Designing a nanobody against a Campylobacterales chemotaxis protein

A phenylalanine, set on a helix among aliphatic and charged neighbours, was the most distinctive residue of the site studied here. The target was a chemotaxis protein from Campylobacterales, possibly a single domain of it, and the binder was a 114-residue nanobody. All structures and outcomes below were computed, and no affinity was measured.

Target sequence: MAIDNSSYDSLENTYVKIQEFFDKNQLKAEHSAMIVKHEELAELLESFDVEALEEQSKDINALHKQLDEIKEVSEKIVENLNDVGDSVSSATKVASGLDEVFLKITKIIV

Starting nanobody: QVQLQESGGGLVQAGGSLRLSCAASGSDSTPFIMGWYRQAPGKQREFVAISFFSLTTYAGSVKGRFTISRDNAKNTVYLQMNSLEPEDTAVYYCNVKHNKEQYWGQGTQVTVSA

Backbone model:
Amino acid sequence: MAIDNSSYDSLENTYVKIQEFFDKNQLKAEHSAMIVKHEELAELLESFDVEALEEQSKDINALHKQLDEIKEVSEKIVENLNDVGDSVSSATKVASGLDEVFLKITKIIV
Amino acid sequence: QVQLQESGGGLVQAGGSLRLSCAASGSDSTPFIMGWYRQAPGKQREFVAISFFSLTTYAGSVKGRFTISRDNAKNTVYLQMNSLEPEDTAVYYCNVKHNKEQYWGQGTQVTVSA
């Protein structure tokens, strides 16, 4: 079965887009959660291996659905970065989205 | 490469508490994902708790009674087990996922008497 890395690619794009946000903006205290979780996303990407997950999976269709859900959340994070409204609201939504990604990952690895 | 050493198991009466520890060694970096599983006699090994960054996840049967925590400076994960029930009797195994590898400890026996 061919390996579909689209969830990994989406997470990597989210990482890059958050970094671009940091490069373009003056960071404040309200961005602290976003900064920490951005660093955590970098660690996740170093260990995230779709091929390994598929090899260990007892239900490949459930795994693929879970990976698609992660991709969807990841794409929403990027959309929230583009929010031109309240910067505190945008940072909160991004941090919450990253927590949702991390939570979904824990459900895959149990 | 990674070696795991559990401790803290033993015999306790129902309603009591125990704290398990699992120290990881043989790695230059903090293990990414650390957790606890258990296996009762005649049953399959089952998930108990996992620590992933600042997030924790628990099996439904232990939620509210067990708390996982970690000390990254010591590469050690803990399982605080409160309000223990006879159904918690099992061998508890530490699990670490690091660099796309999975490691298991030798297990520590927890026995909860009525």

Residues are numbered sequentially along each chain, without an antibody numbering scheme. Every mutation was made in the binder, and each candidate was built on and compared with the reference, meaning the best design so far. The first reference was the starting nanobody, which could not be placed reliably on the target.

(1) Predicted affinity following p.Ile50Val/p.Leu55Lys/p.Lys100Thr turned out lower. The mutations shortened a hydrophobic side chain and added a charge in CDR2, and removed a charge from CDR3. Neither design had a dependable binding geometry, so contacts could not explain the decline. The starting nanobody remained the reference.

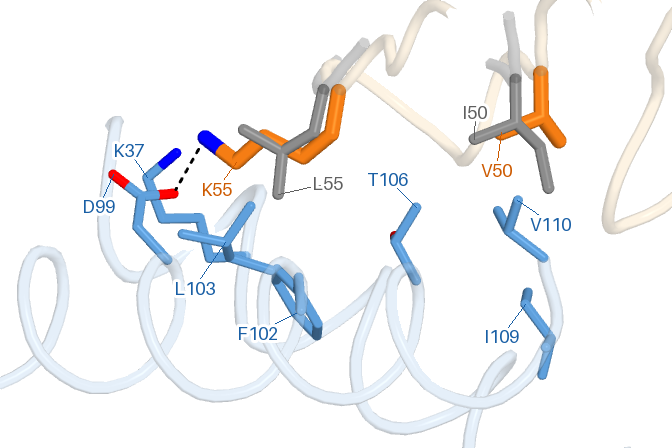
The p.Leu55Lys and p.Ile50Val sites, with old side chains in gray, new ones in orange and target residues, including Phe102, Leu103 and Thr106, in blue. Throughout, dashed lines are the polar contacts of just the one model drawn; a bond that most other predictions lack is treated as absent in the text.

(2) In terms of modelled binding, p.Thr57Asn/p.Asn99Lys made the binder superior to the reference. A credible complex appeared, in which Asn57 of CDR2 grazed target Thr106 and Lys107, while Lys99 of CDR3 grazed target Glu46 and Ser47. A lysine plausibly suited that acidic neighbourhood, but the contacts were faint and neither mutation was tested alone. Both were carried forward.

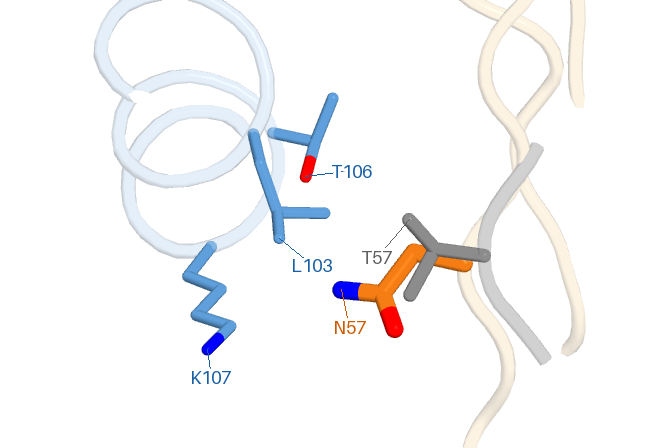
The p.Thr57Asn site with target Leu103, Thr106 and Lys107.

(3) Candidate p.Phe53Arg/p.Asn57Lys had a predicted affinity sharply decreased relative to the reference. In CDR2, Phe53 had lain against target Glu40, Glu43 and Phe102; after the mutations, the complex could no longer be modelled with confidence. Arginine might have seemed a natural partner for glutamates, but it removed an aromatic ring, and Lys57 may have been repelled by target Lys107. Either could have been responsible, and both were dropped.

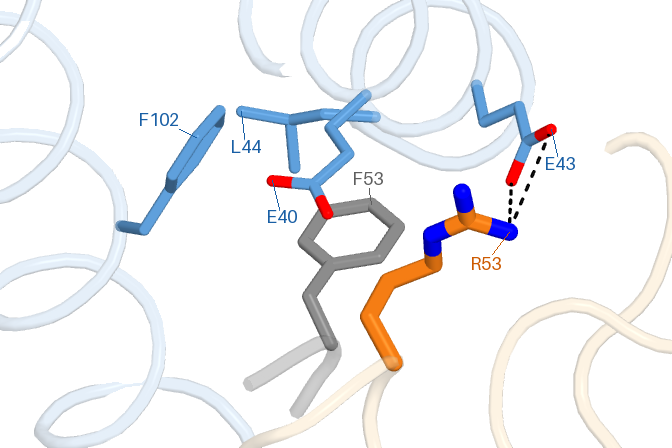
The p.Phe53Arg site with target Glu40, Glu43 and Phe102.

(4) Computed affinity following p.Phe32Thr/p.Phe53Tyr turned out far lower. Phe32, in CDR1, had only brushed target Glu43, Leu44 and Ser47, whereas Phe53 had been well seated. The candidate had no reliable placement. The tyrosine hydroxyl may have fitted poorly, or threonine may have offered too little hydrophobic surface, and the reference was kept.

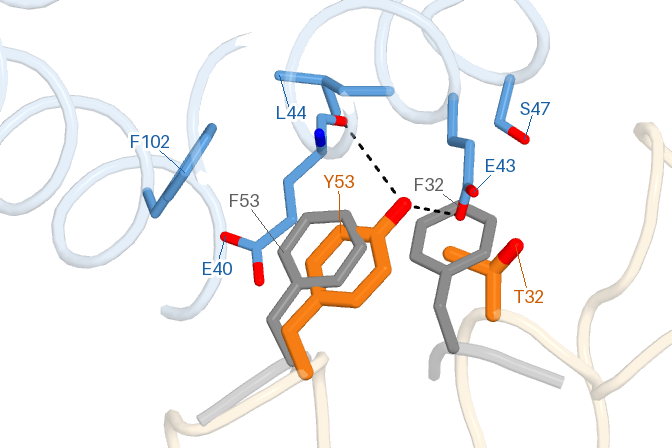
The p.Phe53Tyr and p.Phe32Thr sites with target Glu40, Glu43, Leu44, Ser47 and Phe102.

(5) For binding the target, p.Leu55Val was predicted to make the binder superior to the reference. Leu55 of CDR2 had rested on target Phe102 and Leu103, and valine rested on Asp99 and Phe102. Binder Ser54 gained hydrogen bonds to target Lys37 and Asp99, and binder Ile50 met target Thr106, although binder Phe52 left target Ile109. The shorter side chain seemingly let the loop settle differently, and it was adopted.

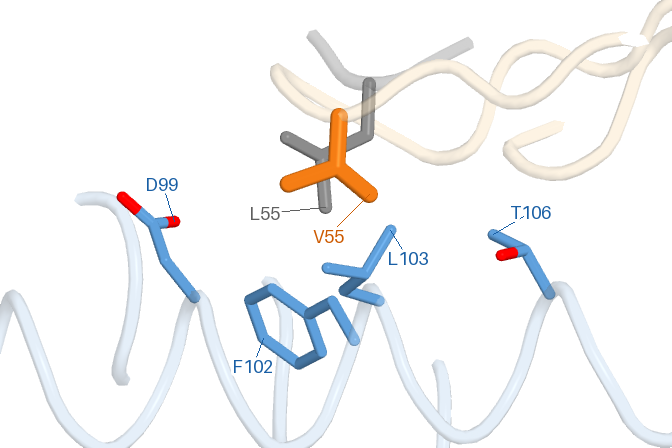
The p.Leu55Val site with target Asp99, Phe102, Leu103 and Thr106.

(6) Candidate p.Phe53His/p.Lys100His showed decreased modelled affinity relative to the reference. His53 kept the contacts with target Glu40 and Glu43 but missed Phe102, while His100 in CDR3 lay against target Ser47 as lysine had. Losing the contact between the aromatic rings was the likelier cause, though the loss of lysine's charge could have contributed. Neither histidine was retained.

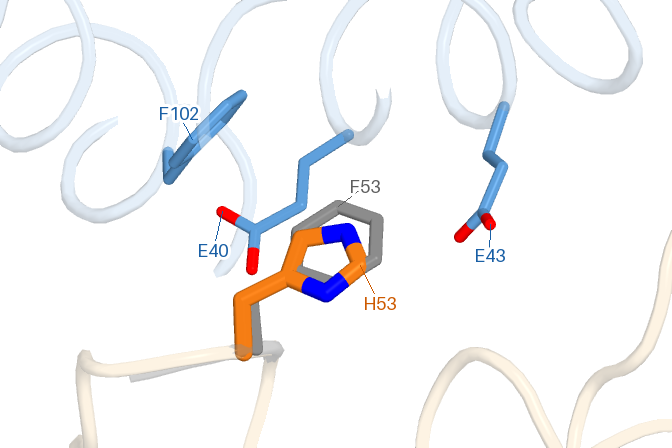
The p.Phe53His site with target Glu40, Glu43 and Phe102.

(7) Expected affinity following p.Phe52Val turned out higher. This CDR2 residue kept its contacts with target Ile105 and Thr106 and gave up Phe102. Binder Val55 reached target Leu103, and binder Asn57 now both packed against and hydrogen-bonded to target Thr106, while binder Ser54 lost its hydrogen bonds. Removing bulk probably let the neighbouring residues fit the helix more closely. This candidate became the reference.

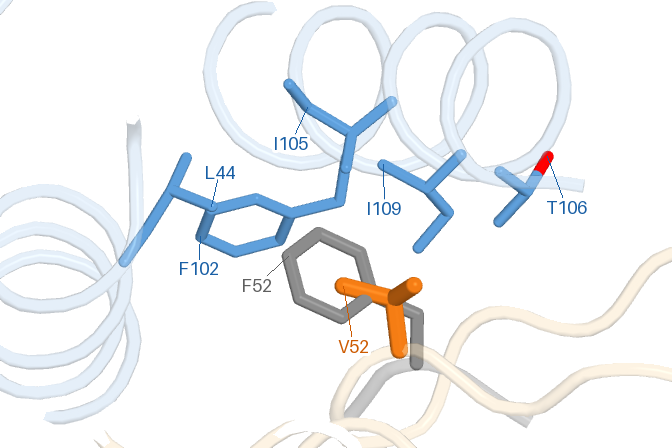
The p.Phe52Val site with target Phe102, Ile105, Thr106 and Ile109.

(8) In terms of predicted binding, p.Lys100Arg left the binder about on par with the reference. Arginine preserved lysine's contacts with target Ser47 and Asp49 and added hydrogen bonds to the backbone of target Glu46 and Phe48. However, binder Asn57 no longer packed against target Thr106. Either long, positive side chain appeared to suit this spot, and the reference kept lysine.

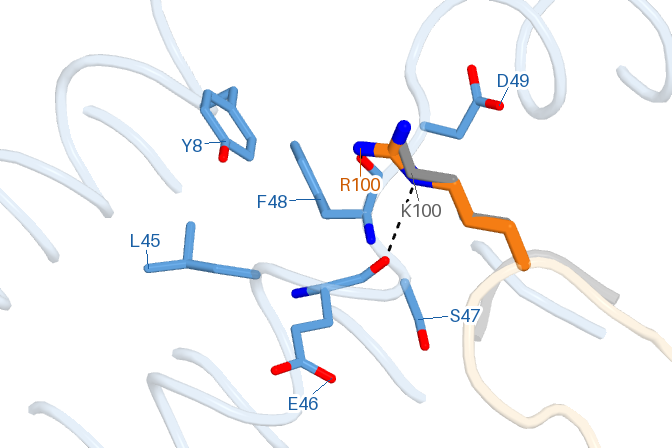
The p.Lys100Arg site with target Glu46, Ser47, Phe48 and Asp49.

(9) Candidate p.Phe53Glu had a computed affinity greatly decreased relative to the reference. The new carboxylate lay close to the like charges of target Glu40 and Glu43, and of phenylalanine's packing partners it kept only Glu40. Binder Val52 picked up target Phe102 without making good the loss. This single mutation isolated position 53, where repulsion and the missing ring probably both did harm. It was discarded.

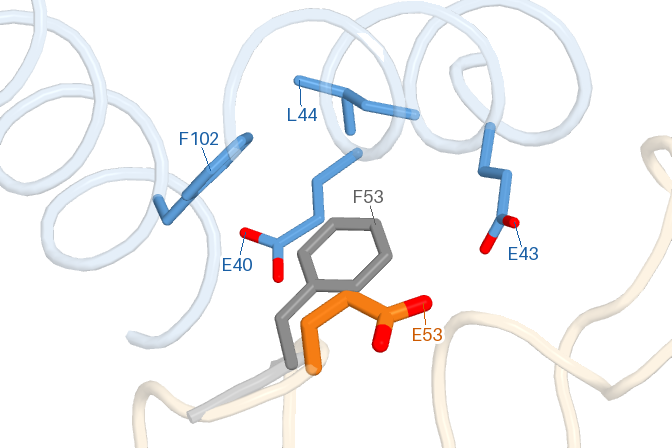
The p.Phe53Glu site with target Glu40, Glu43 and Phe102.

(10) Modelled affinity following p.Ser54Asn/p.Asn57Asp turned out lower. In CDR2, Ser54 had just reached target Lys37, whereas Asn54 made no lasting contact. Asp57 formed a salt bridge with target Lys107 but lost asparagine's hydrogen bond and packing with Thr106. An exposed salt bridge competes with water and may have been a poor exchange, although position 54 could also have been at fault. The reference stood.

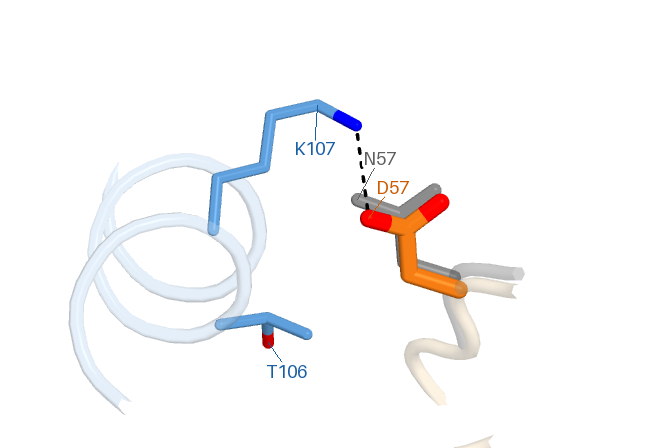
The p.Asn57Asp site with target Thr106 and Lys107.

(11) As a predicted binder of the target, p.Ser54Arg was far inferior to the reference. Serine's light contact with target Lys37 gave way to a complex that could not be placed reliably. A large positive side chain near that lysine might have caused crowding, repulsion or both, though no dependable structure showed which. Serine stayed.

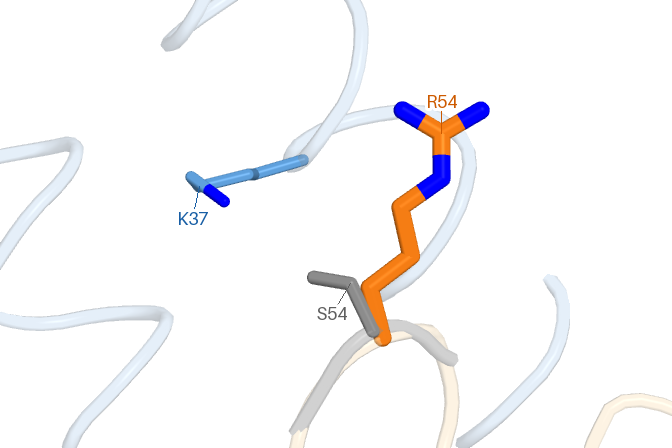
The p.Ser54Arg candidate laid onto the earlier design's pose, with target Lys37.

(12) Candidate p.Ser29Gly/p.Thr30Leu/p.Phe32Leu showed increased predicted affinity relative to the reference. None of the new CDR1 residues held a persistent contact, although Phe32 had by then been lying against target Glu43, Leu44 and Ser47. The gains came elsewhere: binder Pro31 met target Glu40, binder Val52 met target Phe102, and binder His98 hydrogen-bonded to target Glu43. A rearranged loop was a plausible explanation, but no single mutation could be credited. All three were carried forward.

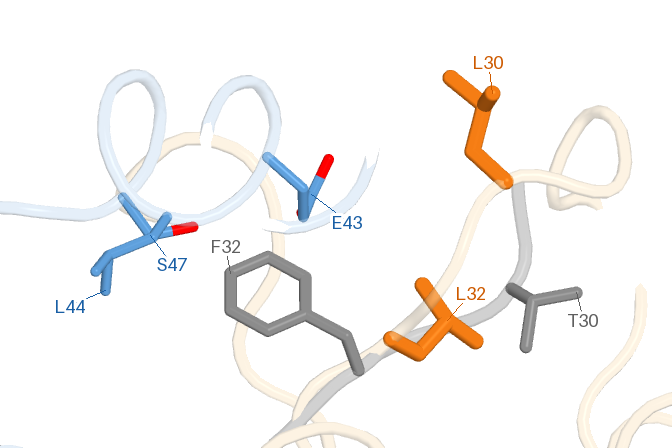
The p.Phe32Leu and p.Thr30Leu sites with target Glu43, Leu44 and Ser47.

(13) Computed affinity following p.Ser54Tyr/p.Lys100Asn turned out much lower. Tyr54 lost serine's faint contacts with target Lys37 and Asp99. Asn100 made a backbone-to-backbone hydrogen bond with target Glu46 in place of lysine's contacts with Ser47 and Asp49, and binder Asn57 lost its hydrogen bond to target Thr106. The result fitted a preference for a small residue at 54 and a positive one at 100, without separating the two. Both mutations were dropped.

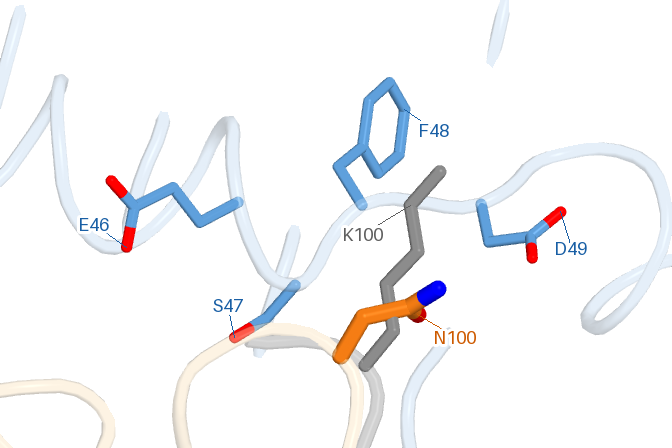
The p.Lys100Asn site with target Glu46, Ser47, Phe48 and Asp49.

(14) In terms of expected binding, p.Asp28Gly/p.Gln102Glu put the binder roughly level with the reference. Binder positions 28 in CDR1 and 102 in CDR3 had no sustained contact with the target before or after. Moving a negative charge between sites outside the interface apparently mattered little, and the reference was unchanged.

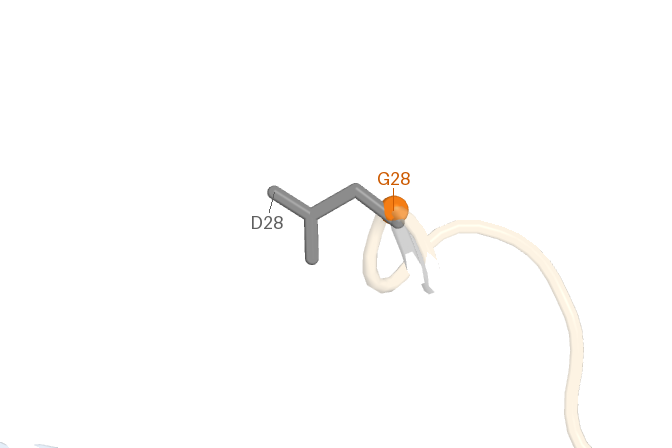
The p.Asp28Gly site, with no target residue close enough to be drawn.

(15) Candidate p.Ile33Gly/p.Glu101Gln had increased modelled affinity relative to the reference. Glycine gave up the contact that Ile33 of CDR1 had made with target Ile109, but binder Leu32 now settled against target Leu44, Ser47 and Ile109. Binder Pro31 and His98 lost their contacts with target Glu40 and Glu43. Glycine may have made room for the leucine. Position 101 in CDR3 stayed clear of the target, yet removing its charge near an acidic surface could also have helped. Both mutations entered the reference.

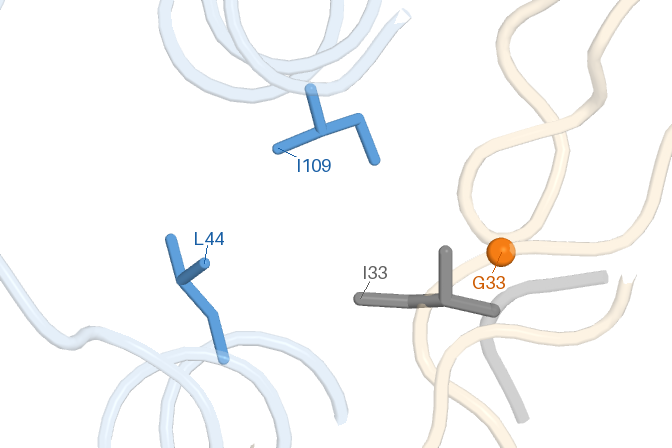
The p.Ile33Gly site with target Leu44 and Ile109.

(16) Predicted affinity following p.Gln101Ala/p.Gln102Glu turned out essentially unchanged. Neither CDR3 position engaged the target steadily in either design, which probably explained the tolerance of a smaller side chain and an added charge. The reference kept both glutamines.

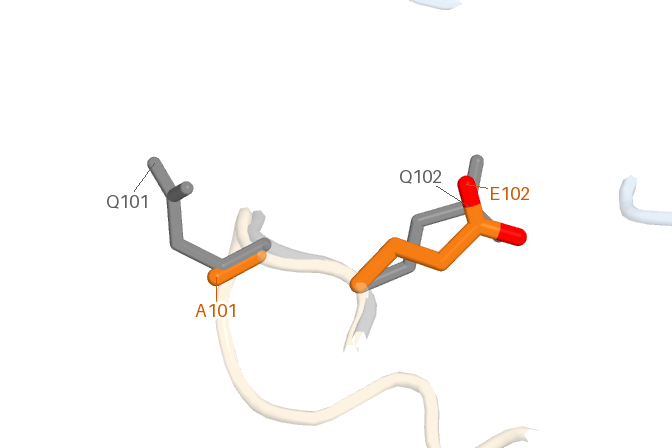
The p.Gln101Ala and p.Gln102Glu sites, with no target residue close enough to be drawn.

(17) For computed binding, p.Ile50Tyr/p.Asn57Gln/p.Lys99Asn made the binder far inferior to the reference. Tyr50 retained target Ile109 and Val110 but lost Thr106. The longer Gln57 lay against target Thr106 and Lys107 without asparagine's hydrogen bond. Asn99 kept a backbone hydrogen bond to target Ser47 but could not form lysine's salt bridge with Glu46. Binder Leu32 also left target Ile109. Any of these losses could have contributed, and the candidate was set aside.

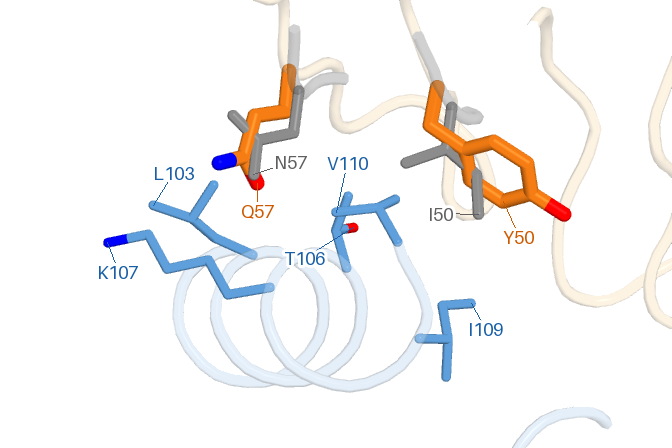
The p.Ile50Tyr and p.Asn57Gln sites with target Thr106, Lys107, Ile109 and Val110.

(18) Candidate p.Ile50Leu/p.Lys100Gly showed decreased expected affinity relative to the reference. Leu50 held target Thr106 and Ile109 but not Val110. Lys100 had stretched along target Glu46, Ser47 and Asp49, whereas glycine merely skimmed Ser47. Binder Val52 also lost target Phe102, and binder Asn57 lost its hydrogen bond to target Thr106. Both ends of the interface seemed to loosen, and neither mutation was kept.

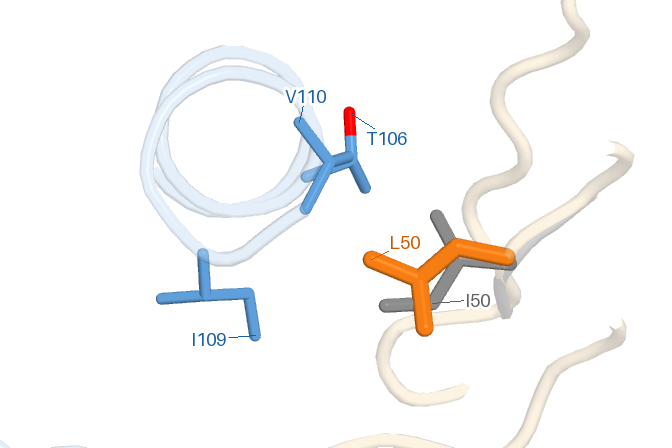
The p.Ile50Leu site with target Thr106, Ile109 and Val110.

(19) Modelled affinity following p.Ile50Val/p.Lys97Arg turned out about the same. Val50 kept target Thr106 and Val110 but fell short of Ile109, which binder Leu32 also lost. In CDR3, Arg97 lay against target Ile109 as lysine had and added a hydrogen bond to its backbone. Gain and loss may have cancelled, and the reference remained in place.

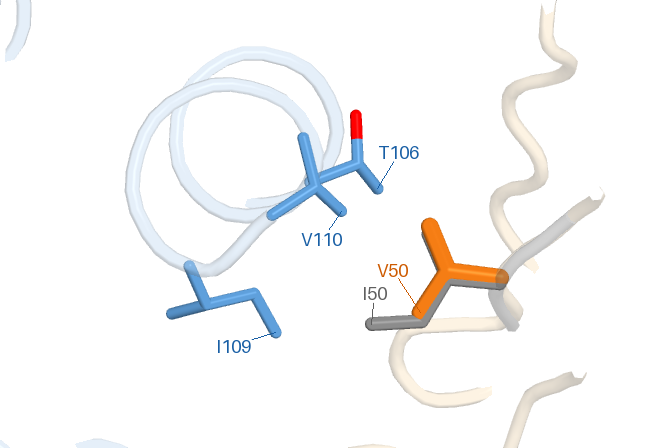
The p.Ile50Val site with target Thr106, Ile109 and Val110.

The best design overall was candidate 15, which had a confidently modelled interface and was predicted to bind far better than the start. It carried p.Ser29Gly/p.Thr30Leu/p.Phe32Leu/p.Ile33Gly/p.Phe52Val/p.Leu55Val/p.Thr57Asn/p.Asn99Lys/p.Glu101Gln.

Final nanobody: QVQLQESGGGLVQAGGSLRLSCAASGSDGLPLGMGWYRQAPGKQREFVAISVFSVTNYAGSVKGRFTISRDNAKNTVYLQMNSLEPEDTAVYYCNVKHKKQQYWGQGTQVTVSA

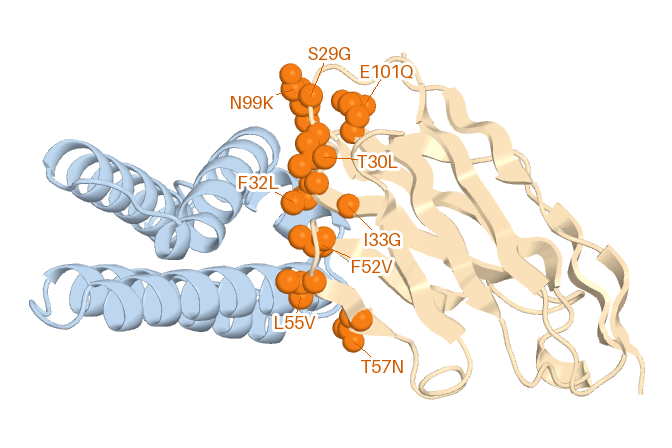
The whole final complex, with the target in pale blue, the binder in pale orange and side chains that differ from the start as orange spheres.

The predictions favored a largely hydrophobic CDR2 fitted to the helix bearing target Phe102. Binder Phe53 bridged that ring and target Glu40 and Glu43, and every candidate that replaced it fared worse. Beside it, valines at binder positions 52 and 55 each did better than the larger originals, together covering target Asp99, Phe102, Leu103, Ile105 and Thr106. Binder Ile50, Leu32, Lys97 and framework Phe47 extended the packing around target Ile109 and Val110, with Leu32 also reaching target Leu44 and Ser47.

For the polar contacts, the predictions favored serine at binder position 54, asparagine at 57 to hydrogen-bond with target Thr106, and positive side chains in CDR3. These were lysine at 99 for a salt bridge with target Glu46, and lysine or arginine at 100 along target Ser47 and Asp49. They argued most clearly against an acid at binder position 53 and arginine at 54. Less certainly, because the mutations came in combination, they argued against other large residues at 54, tyrosine or leucine at 50, and replacing Asn57 or removing the charges at 99 and 100.